# Antibody substitutions against a DUF1963 domain-containing protein

The target is a DUF1963 domain-containing protein from *Novosphingobium chloroacetimidivorans*.

Target sequence: MAIDWQKLPERGSALPFNGDQVLLAVPNRLASGRTDPDFPYELHLARWDDDEGMWATNETDDETDGILWLAAAAPTFWAEIDLPY

Starting antibody Fv, numbered sequentially along each chain: VH: DVQLQESGPSLVKPSQTLSLTCSVTGDLGWIVFWSWIRKFPGNRLEYMGYVKIDGETYYNPSLKSRISITRDTSKNQYYLDLNSVTTEDTATYYCANGGLDYWGQGTLVTVSA VL: DIVLTQSPATLSVTPGNSVSLSCRASQSVSNRLHWYQQKSHESPRLLIKYVNMLQSGIPSRFRGRGRGTRFRLSINSVETEDFGMYFCQQSQEKPKTFGGGTKLEIK

Computed backbone of the complex, before any changes:
Amino acid sequence: MAIDWQKLPERGSALPFNGDQVLLAVPNRLASGRTDPDFPYELHLARWDDDEGMWATNETDDETDGILWLAAAAPTFWAEIDLPY
Amino acid sequence: DVQLQESGPSLVKPSQTLSLTCSVTGDLGWIVFWSWIRKFPGNRLEYMGYVKIDGETYYNPSLKSRISITRDTSKNQYYLDLNSVTTEDTATYYCANGGLDYWGQGTLVTVSA
Amino acid sequence: DIVLTQSPATLSVTPGNSVSLSCRASQSVSNRLHWYQQKSHESPRLLIKYVNMLQSGIPSRFRGRGRGTRFRLSINSVETEDFGMYFCQQSQEKPKTFGGGTKLEIK
Repeated sequence: MAIDWQKLPERGSALPFNGDQVLLAVPNRLASGRTDPDFPYELHLARWDDDEGMWATNETDDETDGILWLAAAAPTFWAEIDLPY
Repeated sequence: DVQLQESGPSLVKPSQTLSLTCSVTGDLGWIVFWSWIRKFPGNRLEYMGYVKIDGETYYNPSLKSRISITRDTSKNQYYLDLNSVTTEDTATYYCANGGLDYWGQGTLVTVSA
Repeated sequence: DIVLTQSPATLSVTPGNSVSLSCRASQSVSNRLHWYQQKSHESPRLLIKYVNMLQSGIPSRFRGRGRGTRFRLSINSVETEDFGMYFCQQSQEKPKTFGGGTKLEIK
């Protein structure tokens, strides 16, 4: 089953999913700056937080004991999630 | 990236309305809202409020109903109106994006008779 | 409002030495604690978001840590361009609030 990946919209416009939880693809960068060939993306469930201007993931940052935040530009693709009933 | 520029009068008389403009240029990103912050003499910073691109606003309760923040998205301009000013409103006024990662250079507004 | 208390108010240091600045919150701000630098006649510059997320272009000698109500900003081997004011800021609750600042000055 193929996930329908979409590029994130052009800067300066509203996000198309109205703050709903989405799947994000964040490129995995090696220390060299190159994308990891085996695992090119790290996947996150997240929602856009208008107040923070950041992505709020469902994960916890153990070092700071709070939400694991992603920078606005960190993901390059997103996808809608079909939740089970 | 994003560039912000505050403009408006540097001197306002007590009881008048302080009106400032924030002009924004550059790559704005895909969710954008804009804040006003002021810095008093003595280095105290106060968050004043924001306006979102859809028109939603938030105002710091400390400013009560004196504050109004509006926008003209066609011009990428964002406006601060602060009514009934006193000398205690003398401060440097900054505009910034919602996440406060981009700031204008600031404009000093003095409230004096 | 959440009050952020920064200490010390002034910190004098010889370049090359390391320093640590404190920020304490009146109630938990989780990890929604951010650090800014402001030099004379400049606007604030974001250094670190969410306690430890170093912003692009900020030297790796800056490091943040903490959780909940107690946070610290460390600068390893202070350089002359690091002198100025440092502010913490919370975004856990509206209104966003700032600490009173720490002035880092040359000894």

Every structure and outcome here is a computational prediction, and none comes from an assay.

## Step 1: heavy-chain W30F, V32F and F33V

What happens when heavy-chain W30F, V32F and F33V rearrange the aromatic rings of CDR-H1? By the model, the design is more likely to bind, and it becomes the running best.

Heavy-chain F30 trades the tryptophan's contacts with target P9, L15 and W55 for F17, W48 and A73, keeping L8 and A72. Heavy-chain F32 also reaches target F17 and W48, where valine made no lasting contact. Heavy-chain V33 keeps target D50 but leaves D51, whose backbone now hydrogen-bonds to heavy-chain G99. Gathering rings on a hydrophobic patch plausibly helps, though the credit cannot be divided.

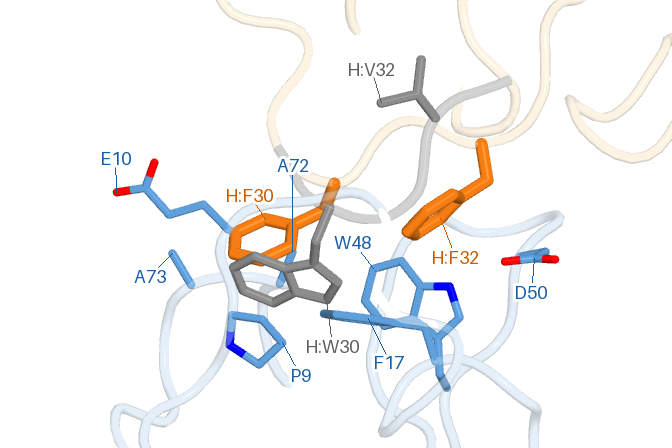
Heavy-chain W30F and V32F near target F17, W48, A72 and A73, with old side chains gray, new ones orange and target residues blue. Throughout, dashed lines are the polar contacts of just the one model drawn; some don't hold up in repeat predictions, and the text doesn't count them.

## Step 2: heavy-chain F32H, light-chain S30G and S91I

How does heavy-chain F32H fare together with light-chain S30G in CDR-L1 and S91I in CDR-L3? Binding becomes far less likely in the model, so the running best stands.

No reliable placement of the antibody emerges, leaving only the old contacts to reason from. Histidine is more polar than the ring that lay against target F17 and W48, and isoleucine cannot make serine's hydrogen bond to target E52. Light-chain S30 only grazed the target. Any of the changes could contribute.

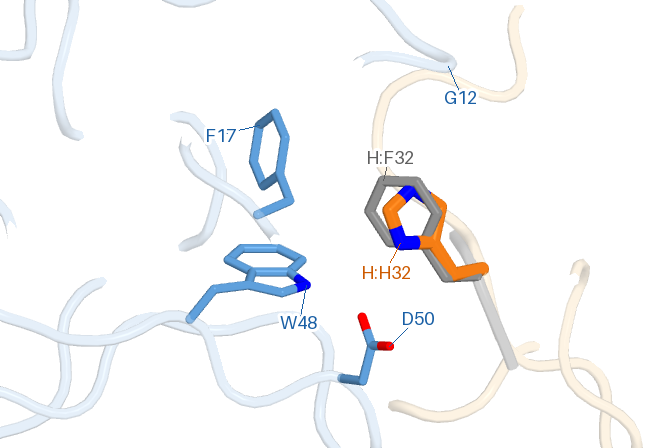
Heavy-chain F32H with target G12, F17, W48 and D50.

## Step 3: heavy-chain G29R

What does heavy-chain G29R do in CDR-H1? The model rates this design more likely to bind, and the substitution is carried forward.

The glycine brushed target R11, and the arginine brushes E10 and R11. Extra positive charge may suit this acidic target, but such light contacts do not explain the gain.

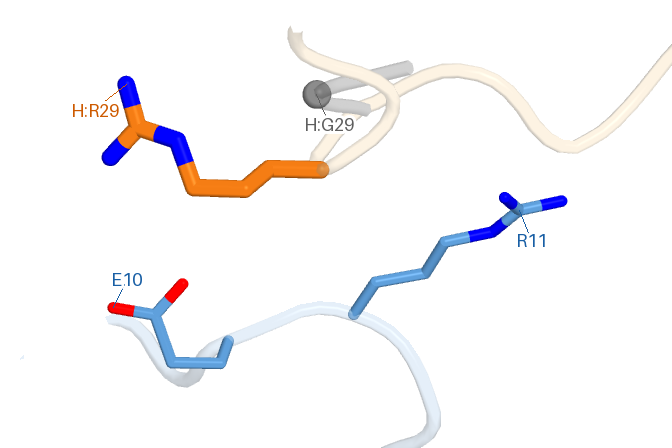
Heavy-chain G29R beside target E10 and R11.

## Step 4: heavy-chain F30M

And if heavy-chain F30M puts a flexible side chain in this loop? The design is less likely to bind, by the model, and phenylalanine stays.

Methionine still meets target F17 and W48 but loses L8, A72 and A73. Hydrophobicity alone seems insufficient: a broad, flat ring probably spans the patch better.

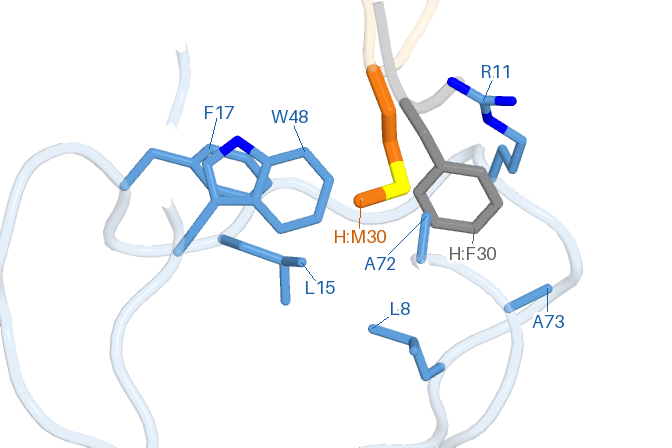
Heavy-chain F30M among target L8, F17, W48, A72 and A73.

## Step 5: light-chain Y50I and K96R

What comes of light-chain Y50I in CDR-L2 with K96R in CDR-L3? Together they make binding more likely in the model, giving a new running best.

Isoleucine gives up the tyrosine's hydrogen bond to target E52 but stays against M54 and W69. Arginine keeps the lysine's hydrogen bond to the target D51 backbone and adds a salt bridge to its side chain. Nearby, light-chain H34 now hydrogen-bonds to target E52, and light-chain R32 pairs with target D49. The acidic loop appears better matched, though this step cannot separate the substitutions.

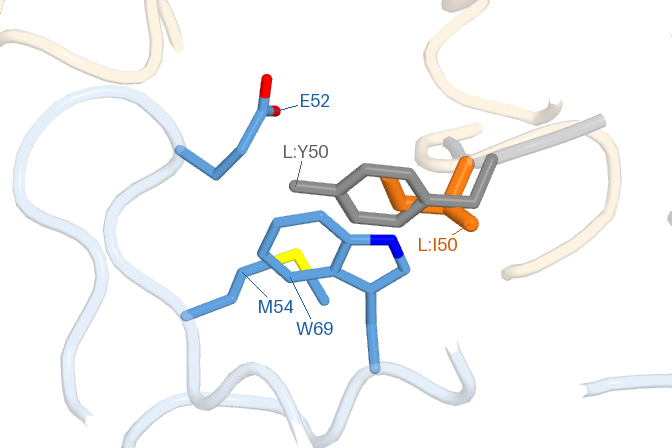
Light-chain Y50I with target E52, M54 and W69.

## Step 6: heavy-chain F32I and light-chain R32S

Where do heavy-chain F32I and, in CDR-L1, light-chain R32S take the design? It comes out less likely to bind, by the model, and neither is kept.

Isoleucine retains target F17 and W48 and adds G12. Serine hydrogen-bonds to target E52 but forfeits the arginine's salt bridges to D49 and E52 and its contact with W69. Lost charge pairing is a plausible cause, although the ring goes at the same time.

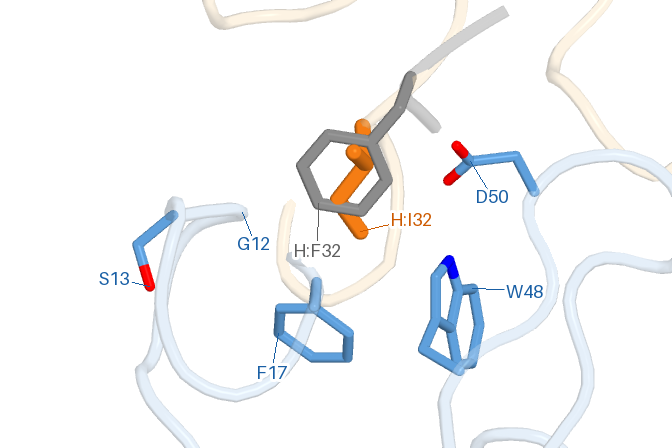
Heavy-chain F32I near target G12, F17 and W48.

## Step 7: heavy-chain F30I and light-chain S30D

What follows from heavy-chain F30I paired with light-chain S30D? The model finds the pair far less likely to bind, and the running best is unchanged.

Isoleucine holds target F17 and A72 but lets go of W48 and A73. The serine skimmed target T64, D65 and G66, while the aspartate makes no stable contact. Poorer hydrophobic coverage and repulsion from target D65 may both contribute.

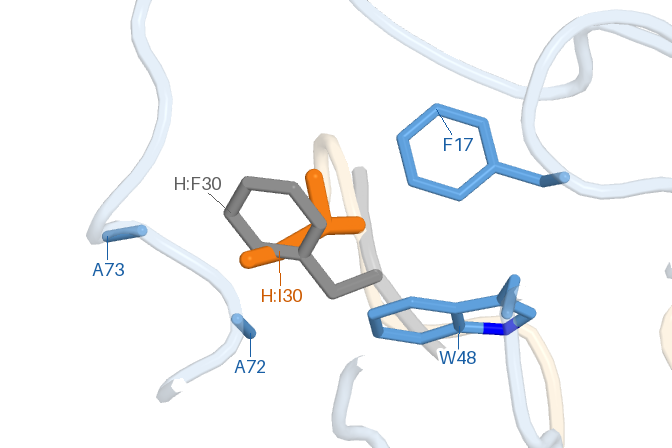
Heavy-chain F30I with target F17, W48, A72 and A73.

## Step 8: light-chain H34R and S91K

What about adding positive charge with light-chain H34R in CDR-L1 and S91K in CDR-L3? By the model, binding is far less likely, and both are dropped.

The arginine forms a salt bridge with target E52 and the lysine with D51, where each old residue hydrogen-bonded to E52. However, light-chain K94 loses its salt bridge to target D51, and light-chain K49 and R96 lose their hydrogen bonds to the target backbone. The long newcomers seem to compete for acids that already have partners.

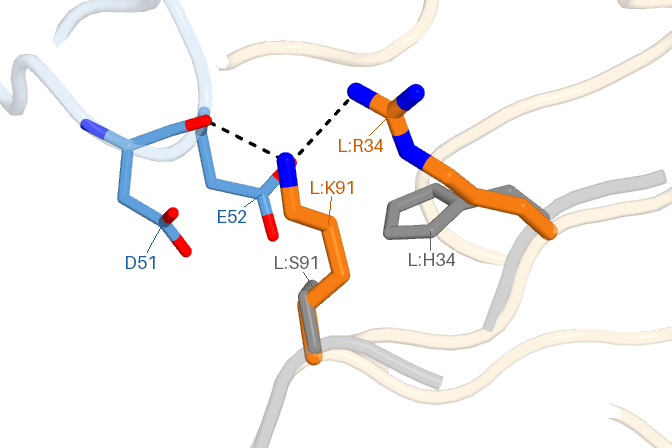
Light-chain S91K and H34R beside target D51 and E52.

## Step 9: heavy-chain G98Y

How does CDR-H3 take heavy-chain G98Y? The resulting design is less likely to bind in the model, so glycine remains.

Glycine sat at the edge of target D50 and D51. Tyrosine presses against D51, but that residue loses its backbone hydrogen bond with heavy-chain G99 and its salt bridge with light-chain K94. The bulk probably prevents a close approach.

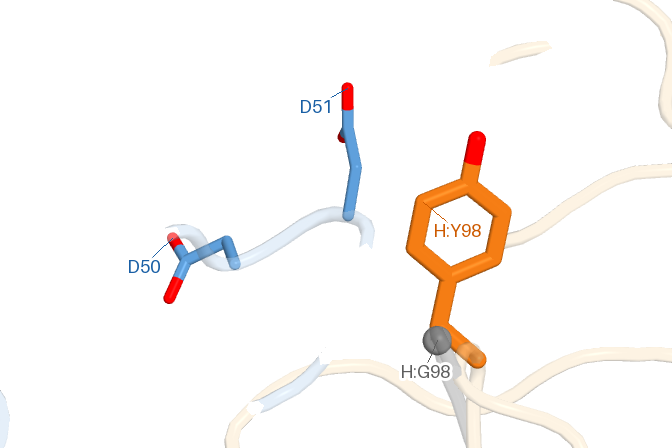
Heavy-chain G98Y next to target D50 and D51.

## Step 10: heavy-chain G98Y and light-chain I50Y

Suppose heavy-chain G98Y comes with the reversion light-chain I50Y: what then? The model judges this far less likely to bind than the running best, which stays.

Heavy-chain Y98 again meets target D51 at the expense of the heavy-chain G99 hydrogen bond. Light-chain Y50 recovers its bond to target E52, but light-chain R32 loses its salt bridge to target D49. The drop exceeds that from heavy-chain G98Y alone, suggesting that isoleucine suits light-chain position 50 better, at least in this setting.

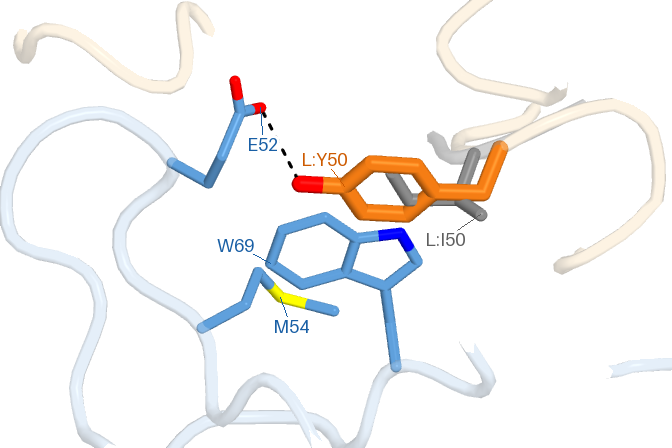
Light-chain I50Y with target E52, M54 and W69.

## Step 11: light-chain K49F and S91D

What is the effect of light-chain K49F, in the framework, alongside light-chain S91D? This variant is far less likely to bind, by the model, and is set aside.

Phenylalanine keeps the contact with target M54 but cannot donate the lysine's hydrogen bond to the E52 backbone. Aspartate replaces a hydrogen bond to target E52 with a like charge close by. Both changes look ill suited to an acidic loop.

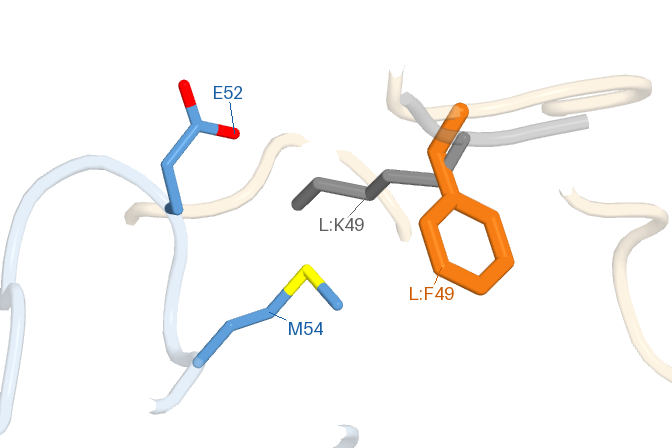
Light-chain K49F near target E52 and M54.

## Step 12: light-chain N31I

What happens when light-chain N31I makes a CDR-L1 position hydrophobic? The model makes binding less likely, and asparagine is retained.

Asparagine hydrogen-bonded to target T64, W69 and the I67 backbone. Isoleucine, though similar in size, only rests against target G66. New heavy-chain contacts with target G12 and S13 do not compensate, so the amide's polar network appears to matter.

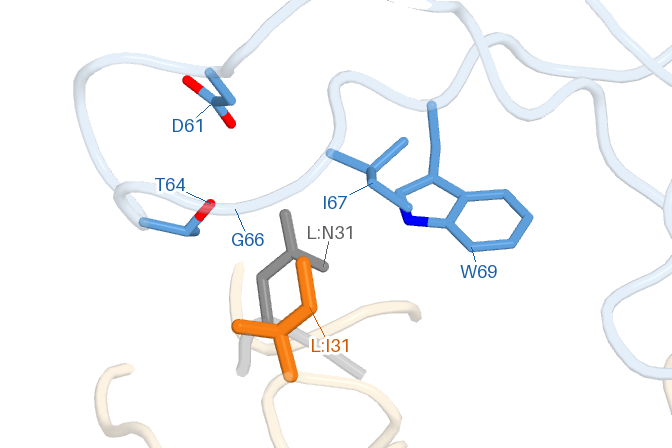
Light-chain N31I among target T64, G66, I67 and W69.

## Step 13: heavy-chain F30I and light-chain H34R

How do heavy-chain F30I and light-chain H34R behave as a pair? They leave the design less likely to bind, by the model, and neither goes forward.

Isoleucine keeps only target F17. Arginine engages both the side chain and backbone of target E52, while light-chain K49 again loses its bond to that backbone. The drop is smaller than in steps 7 and 8, hinting that light-chain S30D and S91K added to those losses.

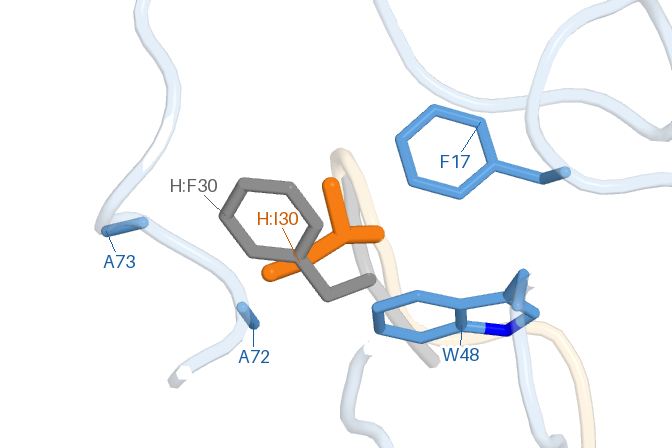
Heavy-chain F30I beside target F17, W48, A72 and A73.

## Step 14: light-chain R32Y, K49R and S91T

What do light-chain R32Y, K49R and S91T do together? Binding is far less likely, by the model, and the running best holds.

Tyrosine lies against target E52 and W69 but cannot form the salt bridges to D49 and E52. Light-chain R49 keeps target M54 yet misses the E52 backbone, so preserving charge does not preserve the contact. Threonine maintains the hydrogen bond to target E52, which makes the other changes likelier causes without clearing it.

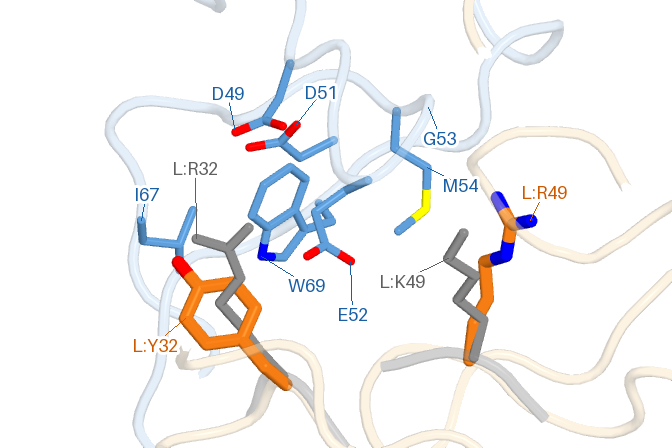
Light-chain R32Y and K49R with target D49, E52, M54 and W69.

## Step 15: light-chain R32M and S91V

What results from the nonpolar pair light-chain R32M and S91V? The model considers it less likely to bind, and the running best is retained.

Methionine preserves the arginine's contacts with target E52 and W69, without the salt bridges. Valine touches target E52 but offers no hydrogen bond. Surrounding a carboxylate with nonpolar groups probably carries a cost.

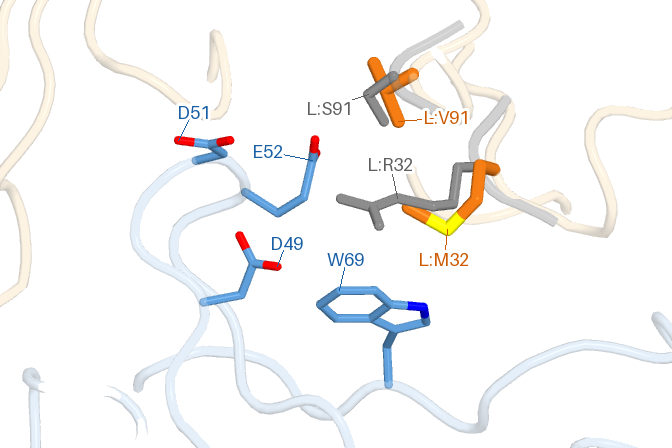
Light-chain R32M and S91V near target D49, E52 and W69.

## What the predictions favor for this target

The best design overall comes from step 5 and carries heavy-chain G29R, W30F, V32F and F33V with light-chain Y50I and K96R. By the model, it is far more likely to bind than the start, and its interface is predicted with confidence.

Final sequence: VH: DVQLQESGPSLVKPSQTLSLTCSVTGDLRFIFVWSWIRKFPGNRLEYMGYVKIDGETYYNPSLKSRISITRDTSKNQYYLDLNSVTTEDTATYYCANGGLDYWGQGTLVTVSA VL: DIVLTQSPATLSVTPGNSVSLSCRASQSVSNRLHWYQQKSHESPRLLIKIVNMLQSGIPSRFRGRGRGTRFRLSINSVETEDFGMYFCQQSQEKPRTFGGGTKLEIK

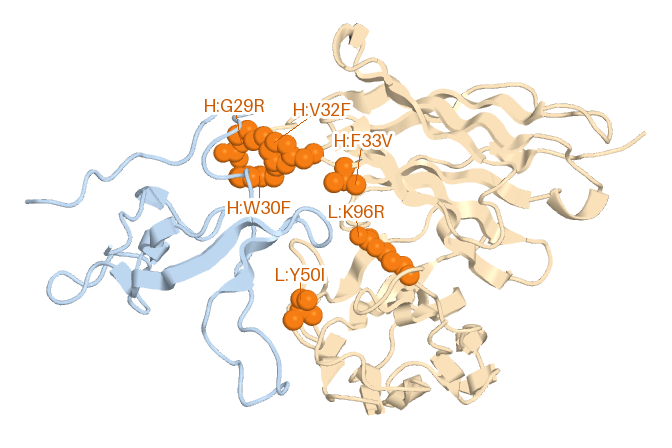
The final complex, with the target pale blue, the binder pale orange and side chains that differ from the start as orange spheres.

On the hydrophobic patch around target F17 and W48, the predictions favor phenylalanine at heavy-chain 30 and 32, with firmer evidence for position 30. They also favor arginine at heavy-chain 29, for unclear reasons, and isoleucine at light-chain 50 against target M54 and W69. Light-chain 31 is best left as asparagine, bonding to target T64, I67 and W69.

The acidic target loop from D49 to E52 calls for well-placed positive charges and hydrogen-bond donors: light-chain R32, K49, K94 and R96 and heavy-chain K52, with the smaller light-chain H34 and S91 beside target E52. Glycine at heavy-chain 98 leaves room for heavy-chain G99 to reach the target backbone.

The predictions disfavor bulk at heavy-chain 98 and, judging from combined substitutions, new acids at light-chain 30 or 91, removal of the charge at light-chain 32, and extra long basic side chains where the target's acids are already paired.